User: What surface does this 69-residue minibinder cover on its target, a GntR-family transcriptional regulator from Erysipelothrix?

Target: MSLKNSSVAIYRQIIEYFELEIASGRLKAGDRIESIRALALFFKVNPNTVQKALNELERDGLIETDRTNGKFVTDKKDIIKKLRSELGRRYSVVFVEKTKTLGLDLEETLSLLKHEWEVGKDE

Starting binder: DIAAYLDNLDAEERAELARQILAIAREDGASTREELRAFMQRFFAFGGRSLSDVFTEEEVERELDAFLQ

The predicted pose of the binder on its target:
Amino acid sequence: MSLKNSSVAIYRQIIEYFELEIASGRLKAGDRIESIRALALFFKVNPNTVQKALNELERDGLIETDRTNGKFVTDKKDIIKKLRSELGRRYSVVFVEKTKTLGLDLEETLSLLKHEWEVGKDE
Amino acid sequence: DIAAYLDNLDAEERAELARQILAIAREDGASTREELRAFMQRFFAFGGRSLSDVFTEEEVERELDAFLQ
Repeated sequence: MSLKNSSVAIYRQIIEYFELEIASGRLKAGDRIESIRALALFFKVNPNTVQKALNELERDGLIETDRTNGKFVTDKKDIIKKLRSELGRRYSVVFVEKTKTLGLDLEETLSLLKHEWEVGKDE
Repeated sequence: DIAAYLDNLDAEERAELARQILAIAREDGASTREELRAFMQRFFAFGGRSLSDVFTEEEVERELDAFLQ
């Protein structure tokens, strides 16, 4: 069995897209979520896949349904803060795994991280 | 990758995308040229892009003209 990015279920890729957009603030608290049909067109997937992703996002509290006005990004700041921390942790785990595989120790890794952080600020 | 998809559309693919977006806009109740353009703008704003990132102004107006015929 091959382990590749393309093996990740499509509805999970949609969930990850929304998670990053919400955590980064590109989708703001209270923003309206587009219709299932618009999202299906945007992602180039069938509507059932979109529905599955949205159901999970709602179950996790990241989006909410207003019976009159449809679905919106949660306005609960603690949920968005928790999401941001969780994504930061996920990225950190992968980074640590990769750098350890290269044989880098903590001191070397922190030095490289600080350097790249400062270069990114200038760009 | 959605950004890569949008960046690689040829002219016919962009026209087809516009037609599909406008069809959805009409089903959602948009009927005037202004409402249809606003729907297109909102569609791409969801992904953090502007309408002008994907279409030229000439392309937008041409597709609106064709749709409203």

Expert: It covers a largely helical patch of aromatic and aliphatic side chains, with charged residues alongside. All structures and binding changes here are computed predictions, not measurements. Each mutant alters the binder and is compared with the working design, the best one so far.

User: Binder Ile2 touches target Phe42, and binder Phe46 nestles against target Tyr17, Phe18, Leu27, Leu39 and Phe42. Does p.Ile2Pro with p.Phe46Glu weaken the interaction?

Expert: Yes, the predicted interaction weakens, and no reliable binding geometry emerges. Placing a carboxylate among hydrophobic residues is probably costly, though the two mutations are not separated.

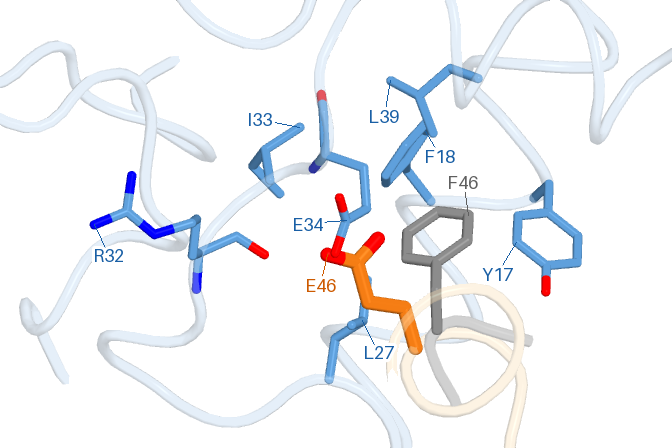
Binder p.Phe46Glu overlaid on the earlier pose, with the old side chain gray, the new one orange, and target residues including Tyr17, Phe18 and Leu39 blue. In every panel, a dashed line is a polar contact in that particular model; some don't hold up in repeat predictions, and the text doesn't count them.

User: Binder Asp28, in the first helix, grazes target Ser35, while Arg42, in the second, grazes target Glu34. Is p.Asp28Asn with p.Arg42Tyr deleterious to binding?

Expert: Yes, it is predicted to be deleterious. The binder's placement becomes uncertain, perhaps because both mutations remove charges near polar partners.

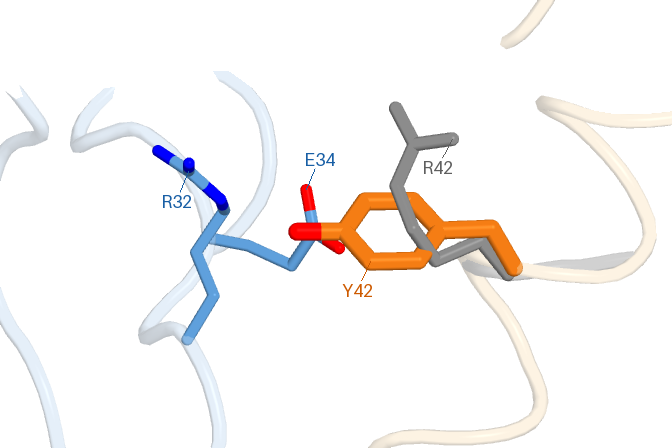
Binder p.Arg42Tyr overlaid on the earlier pose, near target Arg32 and Glu34.

User: Gln20, in the binder's first helix, rests on target Leu41. Quick check on p.Gln20Ile: gain, loss, or wash?

Expert: A predicted loss, with no dependable pose. Although leucine is a hydrophobic neighbour, a beta-branched side chain may fit here less well than flexible glutamine.

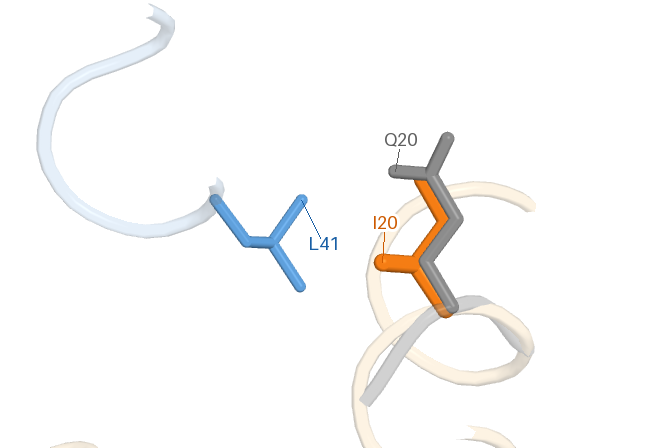
Binder p.Gln20Ile overlaid on the earlier pose, beside target Leu41.

User: Binder Tyr5, in a loop, lies against target Lys44 and hydrogen-bonds to it, while Phe46 occupies the hydrophobic patch. Does p.Tyr5Phe with p.Phe46Glu reduce affinity?

Expert: Yes, predicted affinity decreases. The complex is unresolved, and either the missing hydroxyl or the new charge could be responsible.

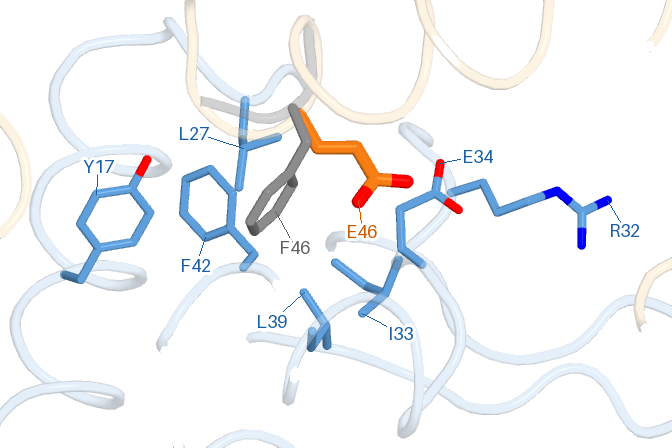
Binder p.Phe46Glu overlaid on the earlier pose, near target Tyr17, Leu39 and Phe42.

User: Gly47, in the binder's second helix, just brushes target Tyr17 and Phe42. Does p.Gly47Ile weaken the interaction?

Expert: Yes, the modelled interaction is weaker. No clear docking emerges, possibly because there is little room for a side chain.

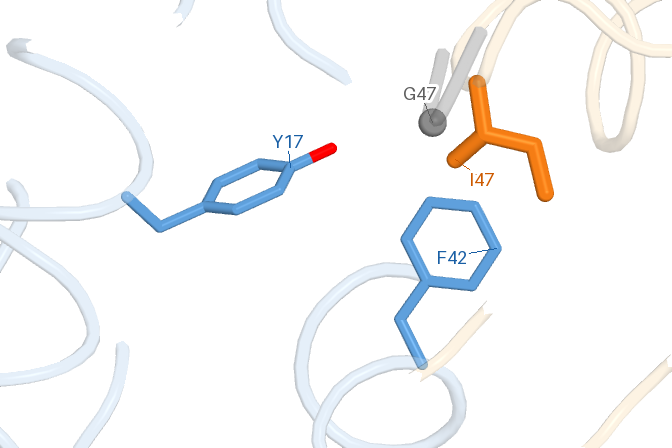
Binder p.Gly47Ile beside target Tyr17 and Phe42.

User: Asp1 and Ala3, in the binder's N-terminal loop, make no lasting target contact. Is p.Asp1Gly with p.Ala3Ser deleterious?

Expert: No, it is predicted to be highly advantageous, and both mutations enter the working design. Ser3 now meets target Phe42, while binder Ile2 leaves that residue for target Gln13, Ile14 and Tyr17. Binder Tyr5 loses its hydrogen bond to target Lys44. The loop seems to settle more favorably, though neither mutation can be credited alone.

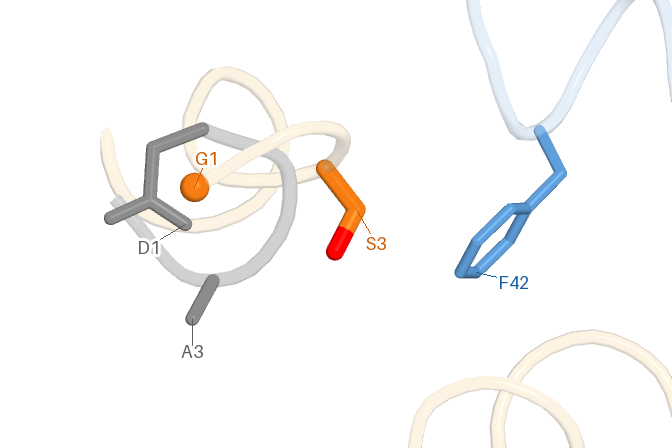
Binder p.Asp1Gly and p.Ala3Ser with target Phe42.

User: Binder Ile2 now contacts target Gln13, Ile14, Tyr17 and Phe43, whereas binder loop residue Phe55 has no consistent target partner. Is p.Ile2Pro with p.Phe55Leu a gain, loss, or wash?

Expert: A predicted gain, and both are kept. Pro2 retains target Tyr17 and Phe43, Leu55 stays off the interface, and binder Leu6 loses contact with target Phe42. These contacts do not explain the gain; proline may stiffen the loop, or leucine may suit the fold.

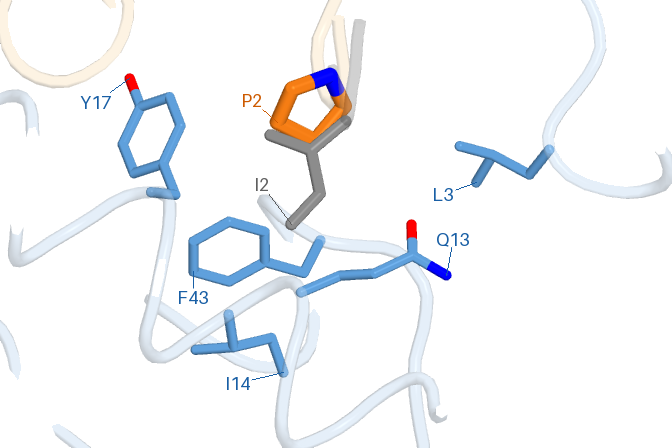
Binder p.Ile2Pro near target Gln13, Ile14, Tyr17 and Phe43.

User: Binder Tyr5 now hydrogen-bonds to the backbone of target Phe42 and leans on Lys44. Binder Phe46 fills the hydrophobic patch and makes a backbone hydrogen bond to target Tyr17. Does p.Tyr5Phe with p.Phe46Glu reduce affinity in this setting?

Expert: Yes, computed affinity falls sharply, and the binder cannot be placed reliably. The revised loop apparently cannot offset this pairing of a lost hydroxyl and an added charge.

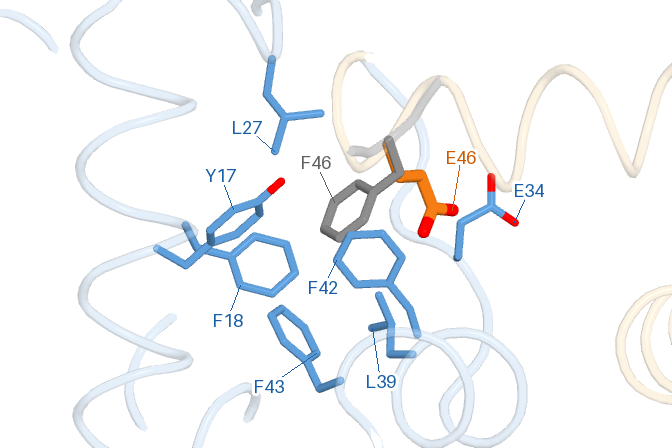
Binder p.Phe46Glu overlaid on the earlier pose, among target Tyr17, Phe18, Phe42 and Phe43.

User: The binder's own Phe43 sits on target Leu41 and Phe42, a helical turn from Phe46 in the patch. Does p.Phe43Leu with p.Phe46Tyr weaken the interaction?

Expert: Yes, it is predicted to weaken greatly. Leu43 keeps target Phe42 but trades Leu41 for Ala38, while binder Ile21 picks up Leu41. Tyr46 keeps most of the packing and adds hydrogen bonds to the backbone of target Arg32 and Glu34. Those bonds may not repay burying a hydroxyl, or the ring at binder position 43 may be missed.

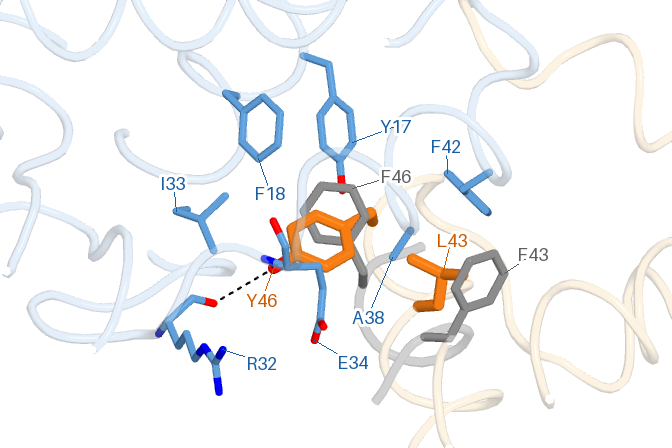
Binder p.Phe46Tyr and p.Phe43Leu with target Tyr17, Arg32, Glu34, Ala38 and Phe42.

User: Ile24, in the binder's first helix, lies against target Arg37, Ala38 and Leu41, and Tyr5 bonds to the target backbone. Is p.Tyr5Phe with p.Ile24Leu deleterious?

Expert: Yes, severely so in the prediction. Phe5 touches target Met1 and Lys44 but lacks the hydrogen bond, and Leu24 keeps the same neighbours. Binder Pro2 gains contact with target Phe42, and binder Asp28 forms a salt bridge with target Arg32. The lost bond or the altered shape at position 24 may outweigh these additions.

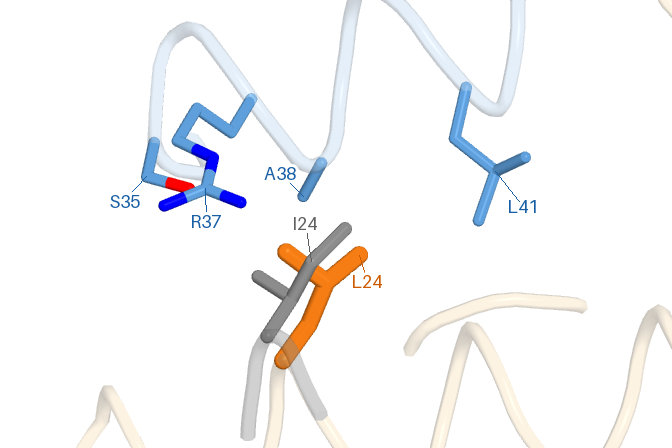
Binder p.Ile24Leu beside target Arg37, Ala38 and Leu41.

User: Glu61, in the binder's third helix, has no stable target contact. Is p.Glu61Arg a gain, loss, or wash?

Expert: A predicted wash, so the working design keeps Glu61. Arginine also finds no target partner, which probably explains why reversing the charge matters little.

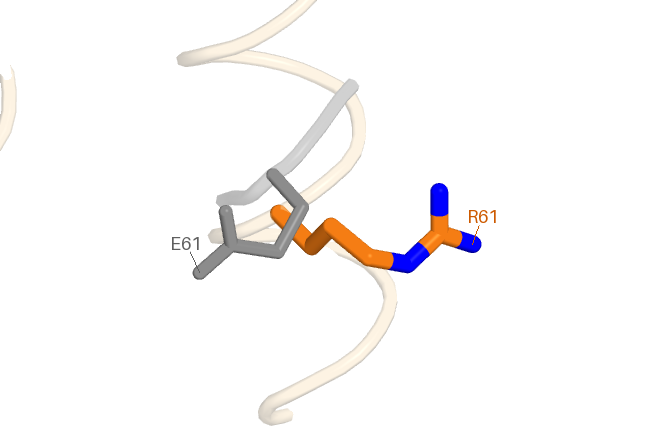
Binder p.Glu61Arg, with no target residue close enough to show.

User: Binder Tyr5 and Phe46 still hold the target backbone and hydrophobic patch, respectively. Does p.Tyr5Phe with p.Phe46Ala reduce affinity?

Expert: Yes, expected affinity drops steeply, with no trustworthy pose. Alanine probably leaves the patch underfilled, and losing the hydroxyl may contribute.

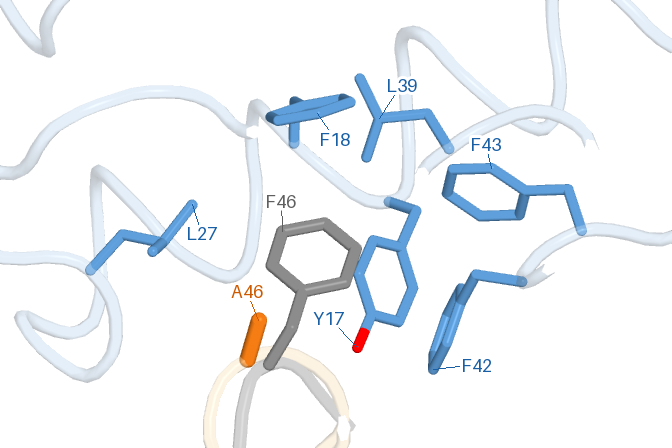
Binder p.Phe46Ala overlaid on the earlier pose, among target Tyr17, Leu39 and Phe42.

User: Binder Tyr5 adjoins target Phe42 and Lys44, and binder Ile24 adjoins target Arg37, Ala38 and Leu41. Does p.Tyr5Leu with p.Ile24Trp weaken the interaction?

Expert: Yes, the modelled interaction is far weaker and its geometry uncertain. Leucine cannot supply tyrosine's hydrogen bond, and tryptophan may crowd the target helix.

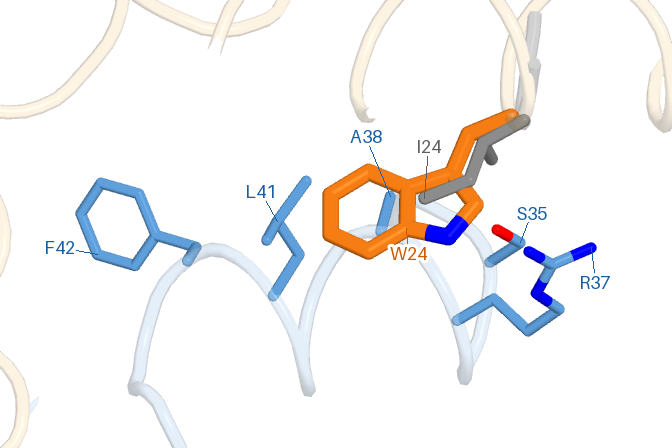
Binder p.Ile24Trp overlaid on the earlier pose, near target Arg37, Ala38 and Leu41.

User: Binder Gln20 meets target Leu41, and binder Gly47 skims target Tyr17 and Phe42. Is p.Gln20Ile with p.Gly47Tyr deleterious?

Expert: Yes, it is predicted to be strongly deleterious, leaving no convincing arrangement. Isoleucine at position 20 is unfavorable alone in the starting design, and a ring at 47 may add crowding.

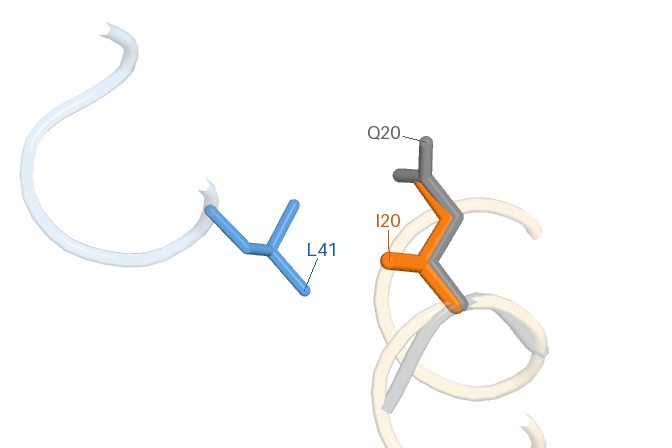
Binder p.Gln20Ile overlaid on the earlier pose, next to target Leu41.

User: Leu17, in the binder's first helix, also touches target Leu41, while Phe46 spans the hydrophobic patch. Is p.Leu17Asp with p.Phe46Leu a gain, loss, or wash?

Expert: A large predicted loss, without a settled pose. Aspartate puts a charge against a nonpolar neighbour and may unsettle the helix, but this mutant alone cannot assign the cause.

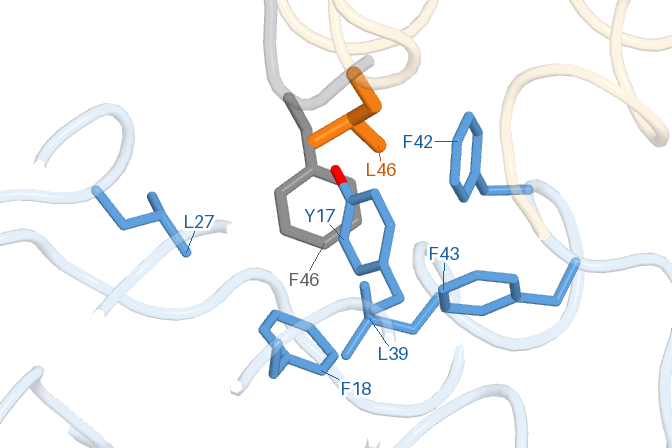
Binder p.Phe46Leu among target Tyr17, Phe18, Leu27 and Phe42.

User: Binder Phe46 contacts target Tyr17, Phe18, Leu27, Leu39, Phe42 and Phe43. Does p.Phe46Leu alone reduce affinity?

Expert: No, predicted affinity increases, and Leu46 joins the working design. It keeps the backbone hydrogen bond to target Tyr17 and fits against Glu34, Leu39 and Phe42. The narrower contacts do not explain the gain, though leucine may fit with less strain. This points to p.Leu17Asp as the liability in the previous mutant.

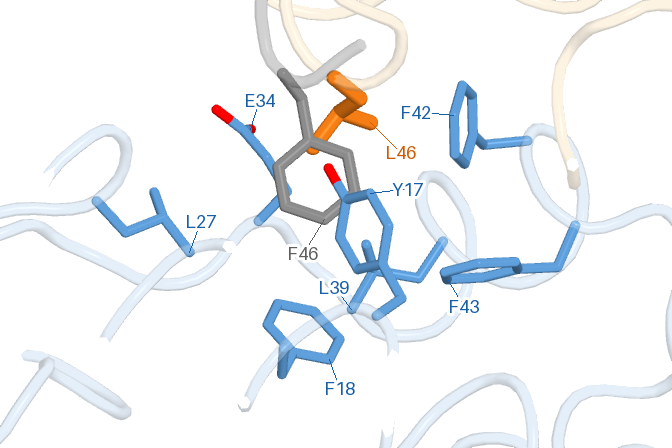
Binder p.Phe46Leu with target Tyr17, Glu34, Leu39 and Phe42.

User: Binder loop residue Asn8 has no persistent target contact, while Ile24 rests on target Arg37, Ala38 and Leu41. Does p.Asn8Tyr with p.Ile24Leu weaken the interaction?

Expert: Yes, the predicted weakening is large. Tyr8 finds no partner, Leu24 keeps the same neighbours, and binder Asp28 loses a hydrogen bond to target Ser35. Both mutants containing Leu24 fare badly, suggesting that isoleucine's shape matters, although neither isolates it.

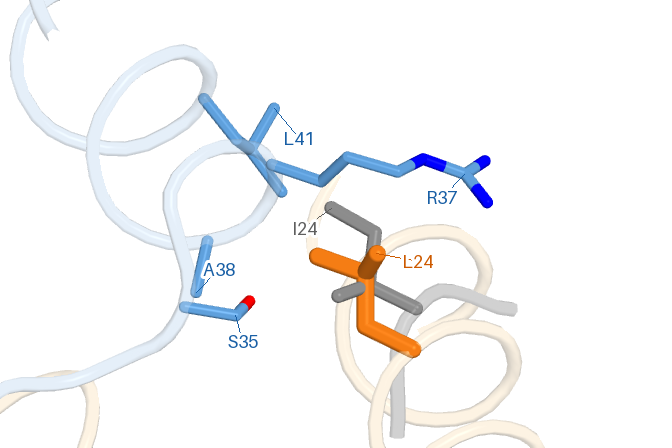
Binder p.Ile24Leu near target Ser35, Arg37, Ala38 and Leu41.

User: Which design comes out best overall?

Expert: The one carrying p.Asp1Gly, p.Ile2Pro, p.Ala3Ser, p.Phe46Leu and p.Phe55Leu. It is predicted to bind far better than the start, with a confidently modelled interface.

Final binder: GPSAYLDNLDAEERAELARQILAIAREDGASTREELRAFMQRFFALGGRSLSDVLTEEEVERELDAFLQ

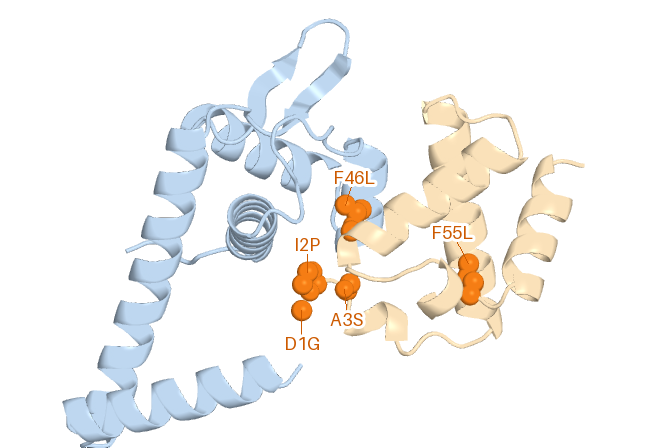
The final complex, with the target pale blue, the binder pale orange, and side chains that differ from the start as orange spheres.

User: What does this target want from a binder?

Expert: The predictions favor close cover of target Leu41 by binder Leu17, Gln20, Ile24 and Phe43, and of target Phe42 by binder Ser3, Tyr5, Phe43 and Leu46. Position 46 suits a substantial hydrophobic side chain, with leucine ahead of phenylalanine. The favored N-terminal loop begins with glycine, proline and serine, setting Pro2 against target Phe43.

Polar contacts complete the modelled interface. Binder Tyr5 hydrogen-bonds to the backbone of target Phe42, and binder Asp28 to target Ser35. Binder Glu27 and Arg42 form salt bridges with target Arg37 and Glu34, respectively.

The predictions argue most directly against aspartate at binder position 17 and isoleucine at 20 or 47. From paired mutations only, they also discourage glutamate, alanine or tyrosine at 46, and replacing Tyr5, Ile24, Asp28, Arg42 or Phe43.